Engineer: How does a small helical binder cover exposed aromatic and aliphatic side chains while accommodating the charged residues beside them? That is the problem posed by this mostly helical site on a HEAT repeat domain-containing protein from Crocinitomicaceae.

The target sequence is: MASAERAAEQRAKIKSILKDINTGDEKKIIDGLKALKVNGDDNVITPIIDIWNKGVSPNAEQEIITFIGDIKSTSSAQTIMDVLLNNEYSKIHLPLLSTVWNSKVDYSEYIVDFVSIAVQNDFLVALECLTIIENMEGPFEEHHILDAEIILREFAEKHNEEKAEEEKKVQMILEISKLVKSFDDQIM

The starting minibinder, our first template, is: MTRAARRPLRMLQRILGLLKTLPFTPKEKREVGAALRHLYTTYAPDDPEVKRMVEEIEAELAK

Here is the predicted structure of the unmutated complex.
Amino acid sequence: MASAERAAEQRAKIKSILKDINTGDEKKIIDGLKALKVNGDDNVITPIIDIWNKGVSPNAEQEIITFIGDIKSTSSAQTIMDVLLNNEYSKIHLPLLSTVWNSKVDYSEYIVDFVSIAVQNDFLVALECLTIIENMEGPFEEHHILDAEIILREFAEKHNEEKAEEEKKVQMILEISKLVKSFDDQIM
Amino acid sequence: MTRAARRPLRMLQRILGLLKTLPFTPKEKREVGAALRHLYTTYAPDDPEVKRMVEEIEAELAK
């Protein structure tokens, strides 16, 4: 079989699997995800995210989370970050963040985004971001660390002036600040 | 403890520390309960340290 014919057959197979997943049926989603592990590529991530965001059973959700967390492609990281930065998907942000700290993909280049997400959301989201940041191995770009420090300083100033009532979030942000400071010290 | 349990266990330790030192509203307790169930069922459900931590957090939530 010619290489172009095999590629077309593979795309048709993936399209058929995604059609079944798109029904929203629990069994079709679970079976489809198993087939995509064998046959899929990074282009399946957005369709899967969209079905997840519409609402799925708890069992289908758990299989989607596992599927996303097992992705090894570095190009998939940008797709995941785009979803995390889009409030249309706010319903799935918390479990999606858990796929990041459980991932083998390195998200160190996105440290500014995770700091921003942490300061803008509740303490559970901030805790997920803390877990992501503490497991980052770098290397870090200096301008990313400086931008993260600006965000953290602005948060601290606002909470000094307005007397923060969410002490739980403040504790998570303080731990993030210590990590970012330690990364800055390593850049010297 | 397995390597798979290390990160969820760390998160659970932080949740328990907050529960013991700071007040939680009923809404926050429900949100923590849902997050706890997610972490346990998704990550390291059979690890005995994770299981013990989950049970301790559930006891705190019931107070």

Analyst: Every structure and binding effect here comes from computation, not from measurement. Each mutant is compared with the template, meaning the best design so far.

Engineer: What does Arg7Ile do in the binder's first helix?

Analyst: It is expected to help. Arginine lies against target Trp101 and Asn135, hydrogen bonding to Asn135 and the Trp101 backbone, whereas isoleucine only grazes Trp101. Elsewhere, binder Pro8 gains contact with target Thr131, and binder Thr42 with target Ile65, so removing the long side chain may let the binder settle differently. This mutant becomes the template.

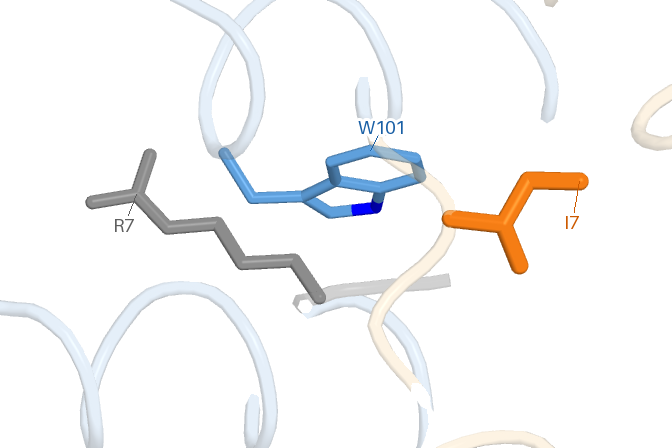
Arg7Ile near target Trp101, with the old binder laid onto the new pose, the old side chain gray, the new one orange and the target blue. These views use one predicted model apiece and draw its polar contacts as dashes; a bond that most other predictions lack is treated as absent in the text.

Engineer: And Glu31Leu, in the second helix?

Analyst: Predicted affinity is far lower. Binder Glu31 sits near target Asp122, an apparently awkward pairing of negative charges, yet with leucine the binder has no reliable placement. The contacts do not explain the loss.

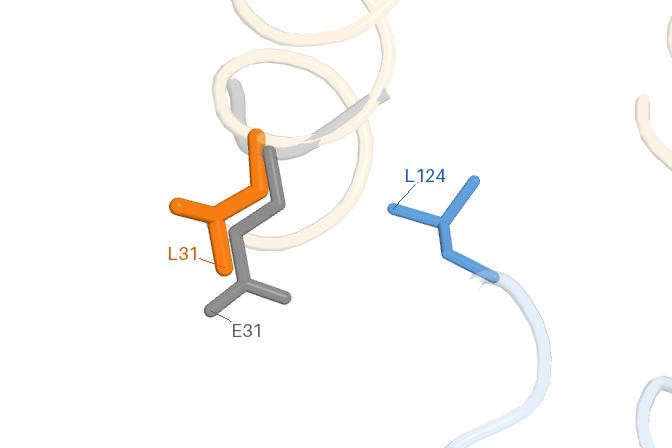
Glu31Leu laid onto the template's pose, beside target Leu124.

Engineer: What about Glu31Val?

Analyst: It too is expected to hurt greatly. Valine also removes the charge near target Asp122, and the bound arrangement again becomes uncertain. The position may need a polar side chain, so Glu31 stays.

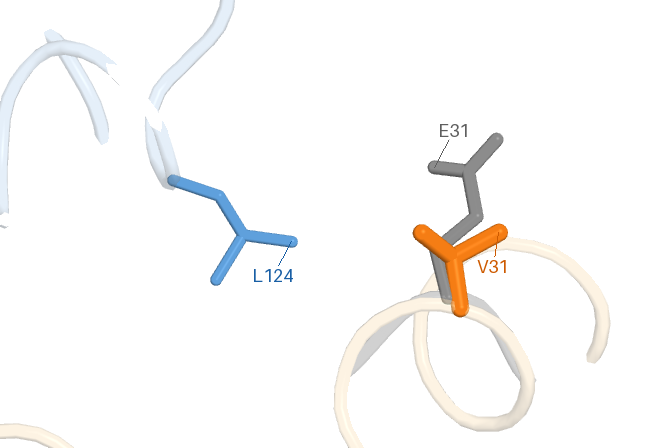
Glu31Val laid onto the template's pose, beside target Leu124.

Engineer: How does Phe24Leu fare, in the loop between those helices?

Analyst: It is computed to be strongly unfavorable. Binder Phe24 rests against target Phe123 and Lys168, while the mutant cannot be placed with confidence. A flat ring can meet both another ring and lysine's hydrocarbon stem, which leucine probably does less well.

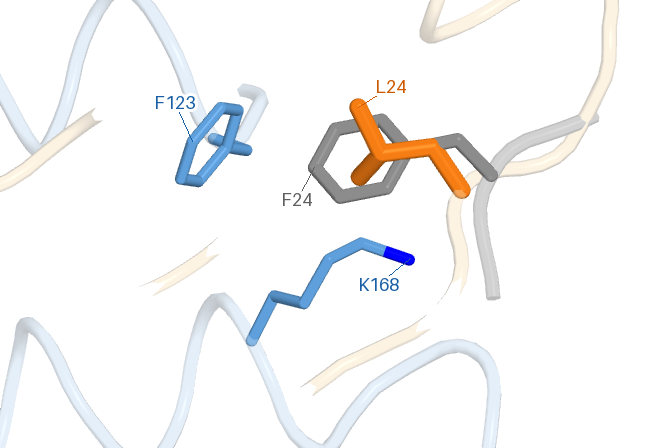
Phe24Leu with target Phe123 and Lys168.

Engineer: What happens with Met11Asp in the first helix?

Analyst: Predicted affinity is much lower. Methionine spans target Trp101, Leu127 and Thr131. Aspartate still touches Leu127 and hydrogen bonds to Thr131, but loses Trp101 and brings negative charge close to target Glu128 and Glu134. Lost packing and repulsion plausibly outweigh the new bond.

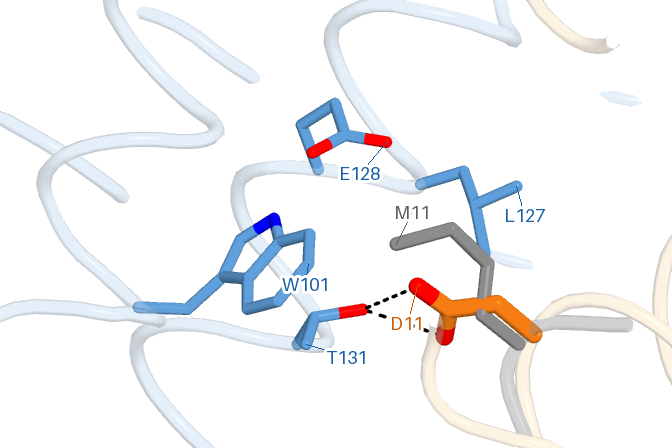
Met11Asp with target Trp101, Leu127, Glu128 and Thr131.

Engineer: And Tyr43Asn in the second helix?

Analyst: That is expected to hurt badly. Tyrosine lies against target Ile65, Ser98, Trp101 and Asn102 and hydrogen bonds to Ser98. Asparagine offers only a hydrogen bond to Asn102, and binder Leu39 loses Trp101 as well. The first helix gains contacts, but they apparently cannot replace the ring's broad coverage.

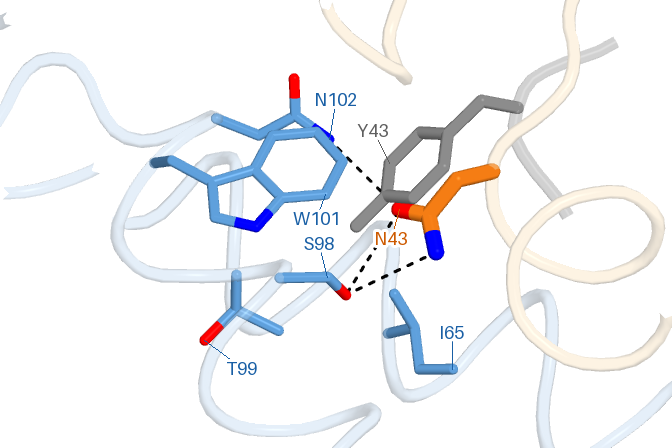
Tyr43Asn with target Ile65, Ser98, Trp101 and Asn102.

Engineer: What does Tyr43His give?

Analyst: Predicted affinity is lower than the template's, though the drop is smaller than with asparagine. Histidine keeps the packing against target Ser98, Trp101 and Asn102 and hydrogen bonds to Ser98 and Asn102, but misses Ile65. This suggests that a ring is useful here and that the larger one fits better.

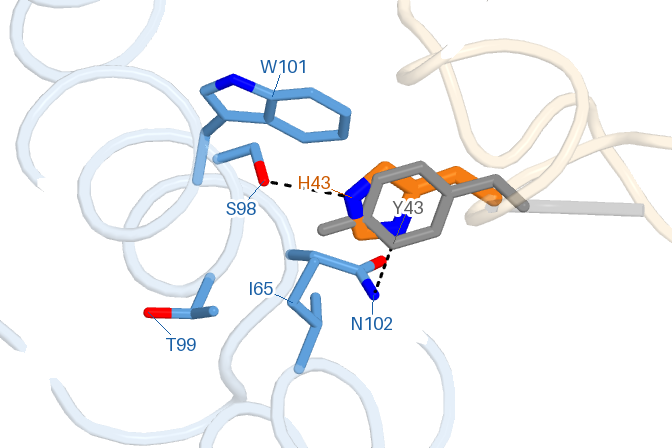
Tyr43His with target Ile65, Ser98, Trp101 and Asn102.

Engineer: Back in the loop, what about Pro23Glu?

Analyst: Predicted affinity is about the same. Either residue hydrogen bonds to target Lys168 through its backbone, which probably explains why the side chain matters little. The template keeps proline.

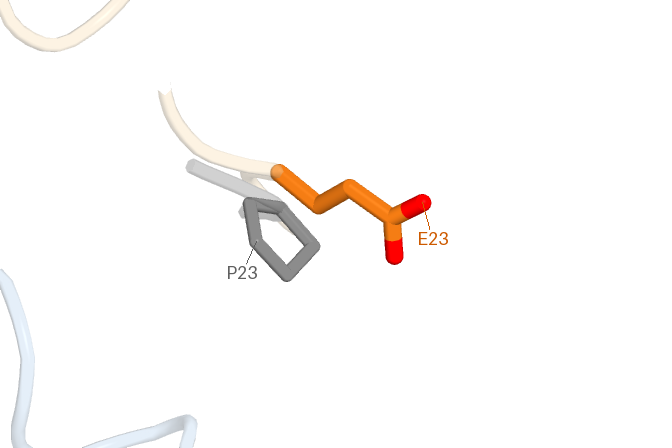
Pro23Glu, with no target residue close enough to be drawn.

Engineer: And Phe24Ile, next door?

Analyst: The mutation is computed to be very unfavorable. The ring that meets target Phe123 and Lys168 is gone, and no dependable bound structure emerges. Since leucine behaves likewise, hydrophobicity alone seems insufficient without phenylalanine's size or shape.

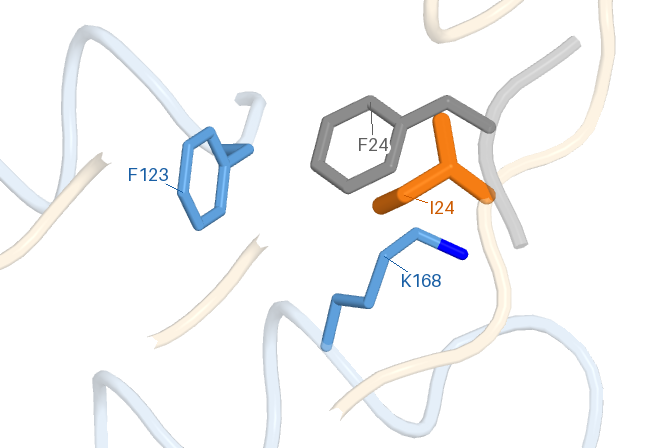
Phe24Ile with target Phe123 and Lys168.

Engineer: How does Glu28Met do in the second helix?

Analyst: It is expected to hurt severely. Binder Glu28 forms a salt bridge with target Lys168, which neutral methionine cannot supply. Losing that pairing is a likely cause, although the mutant's position is too uncertain to describe its contacts.

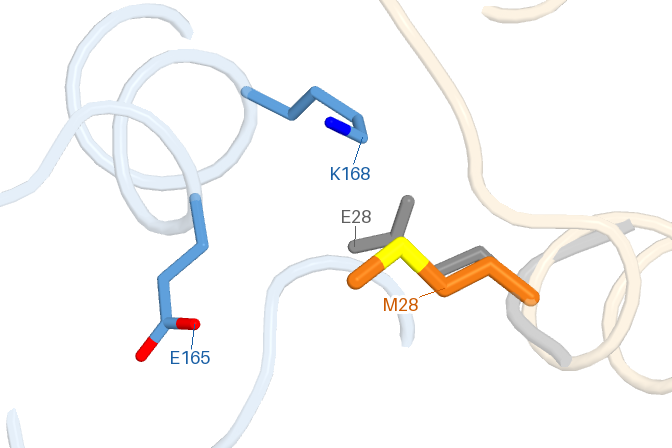
Glu28Met laid onto the template's pose, with target Glu165 and Lys168.

Engineer: What about Pro8Val in the first helix?

Analyst: Predicted affinity is far higher. Proline touches target Trp101 and Thr131, and valine only Trp101, but its neighbors gain. Binder Arg3 hydrogen bonds to the Trp101 backbone, and binder Ile7 settles against target Trp101 and Asn135, while some second-helix contacts disappear. Proline lacks the backbone NH used in helical hydrogen bonding, so valine may allow a more regular helix that presents those neighbors better. The template now carries Arg7Ile and Pro8Val.

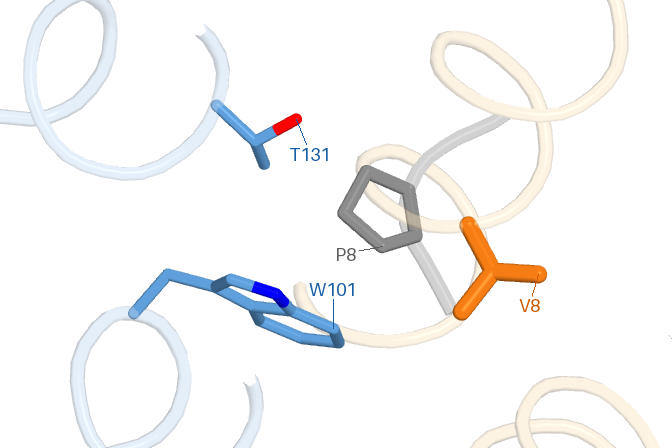
Pro8Val with target Trp101 and Thr131.

Engineer: And Met53Ala in the third helix?

Analyst: It is computed to be roughly neutral. Neither residue makes lasting contact with the target, consistent with a position outside the interface. Methionine stays.

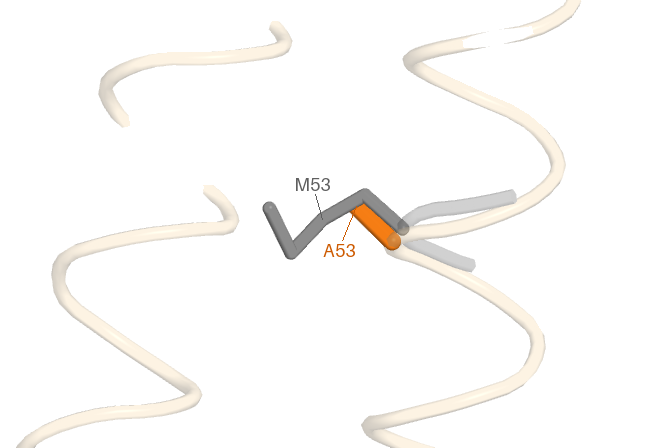
Met53Ala, with no target residue close enough to be drawn.

Engineer: What does Leu22Val do in the loop?

Analyst: Little change in affinity is predicted. Valine preserves leucine's contacts with target Glu167 and Lys168, so a shorter hydrophobic group appears adequate. Binder His38 loses contact with target Pro95 at no evident cost. The template retains leucine.

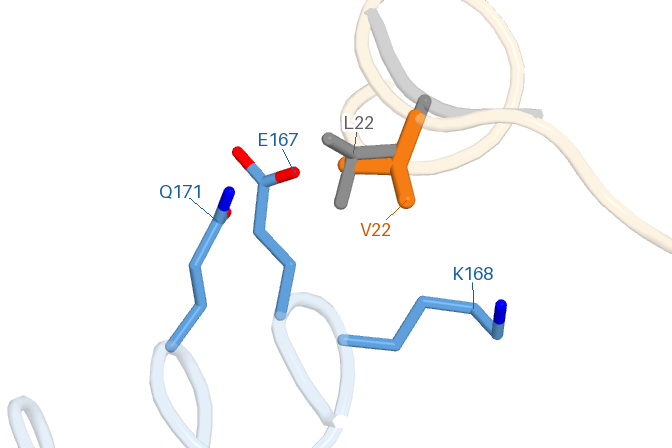
Leu22Val with target Glu167, Lys168 and Gln171.

Engineer: How about Ile7Ser in the first helix?

Analyst: It is expected neither to help nor to hurt appreciably. Serine still touches target Trp101 and trades isoleucine's packing against Asn135 for a hydrogen bond. The earlier gain here may therefore owe more to removing arginine than to adding a hydrophobic group, though the neighboring position 8 has changed since then. Isoleucine stays.

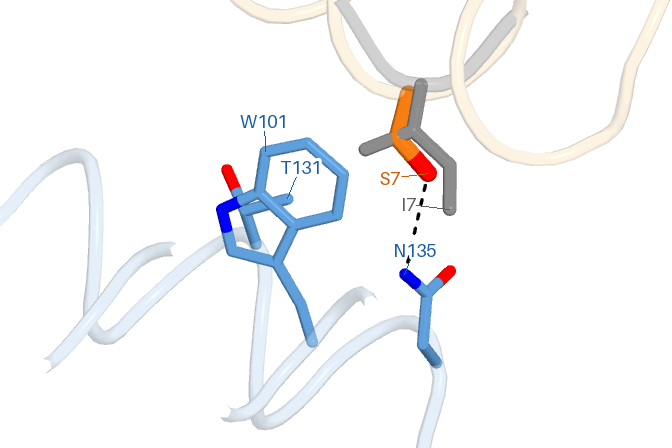
Ile7Ser with target Trp101, Thr131 and Asn135.

Engineer: And Glu28Asp in the second helix?

Analyst: Predicted affinity is essentially unchanged. Aspartate gives up glutamate's contact with target Phe123 but keeps the salt bridge to Lys168, and binder Arg10 gains one to target Glu175. Set beside the methionine mutant, this suggests that charge matters more than length. The template keeps glutamate.

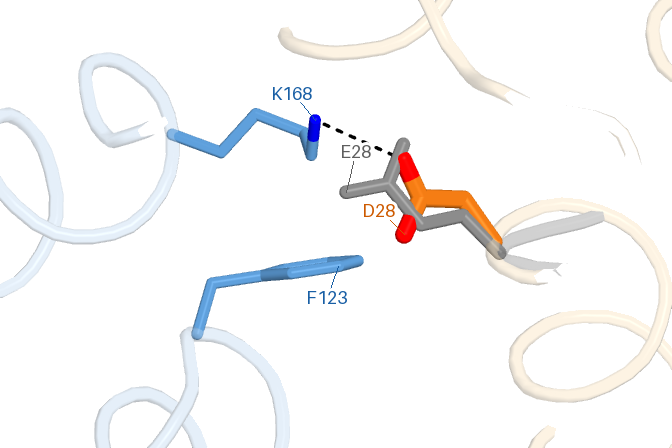
Glu28Asp with target Phe123 and Lys168.

Engineer: Which design ranks highest overall?

Analyst: The template carrying Arg7Ile and Pro8Val. Its predicted affinity is far higher than the starting design's, and its interface is modelled with confidence.

Its sequence is: MTRAARIVLRMLQRILGLLKTLPFTPKEKREVGAALRHLYTTYAPDDPEVKRMVEEIEAELAK

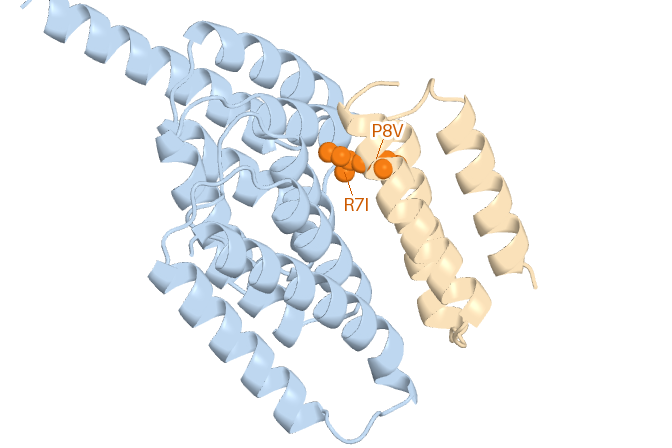
The whole final complex, with the target pale blue, the binder pale orange and the side chains from Arg7Ile and Pro8Val as orange spheres.

Engineer: What does this target want from a binder?

Analyst: The predictions favor close packing around target Trp101 and Phe123. Binder Ile7, Val8, Met11 and Tyr43 surround Trp101. There they favor valine over proline at 8, a long nonpolar side chain over an acid at 11, and a large aromatic ring at 43, while 7 accepts isoleucine or serine. By target Phe123 and Lys168, they favor phenylalanine at binder position 24 and either acid at 28.

Binder Ile15, Leu18, Val32 and Ala35 add nonpolar contacts, and Arg14 pairs with target Glu134 and Glu175, though no mutant tests these positions. Binder positions 22, 23 and 53 tolerate the substitutions tried. The predictions argue against arginine at 7, proline at 8, shrinking the aromatic residues at 24 and 43, and replacing the acids at 28 or 31 with hydrophobic residues, even where a nearby like charge makes that look attractive.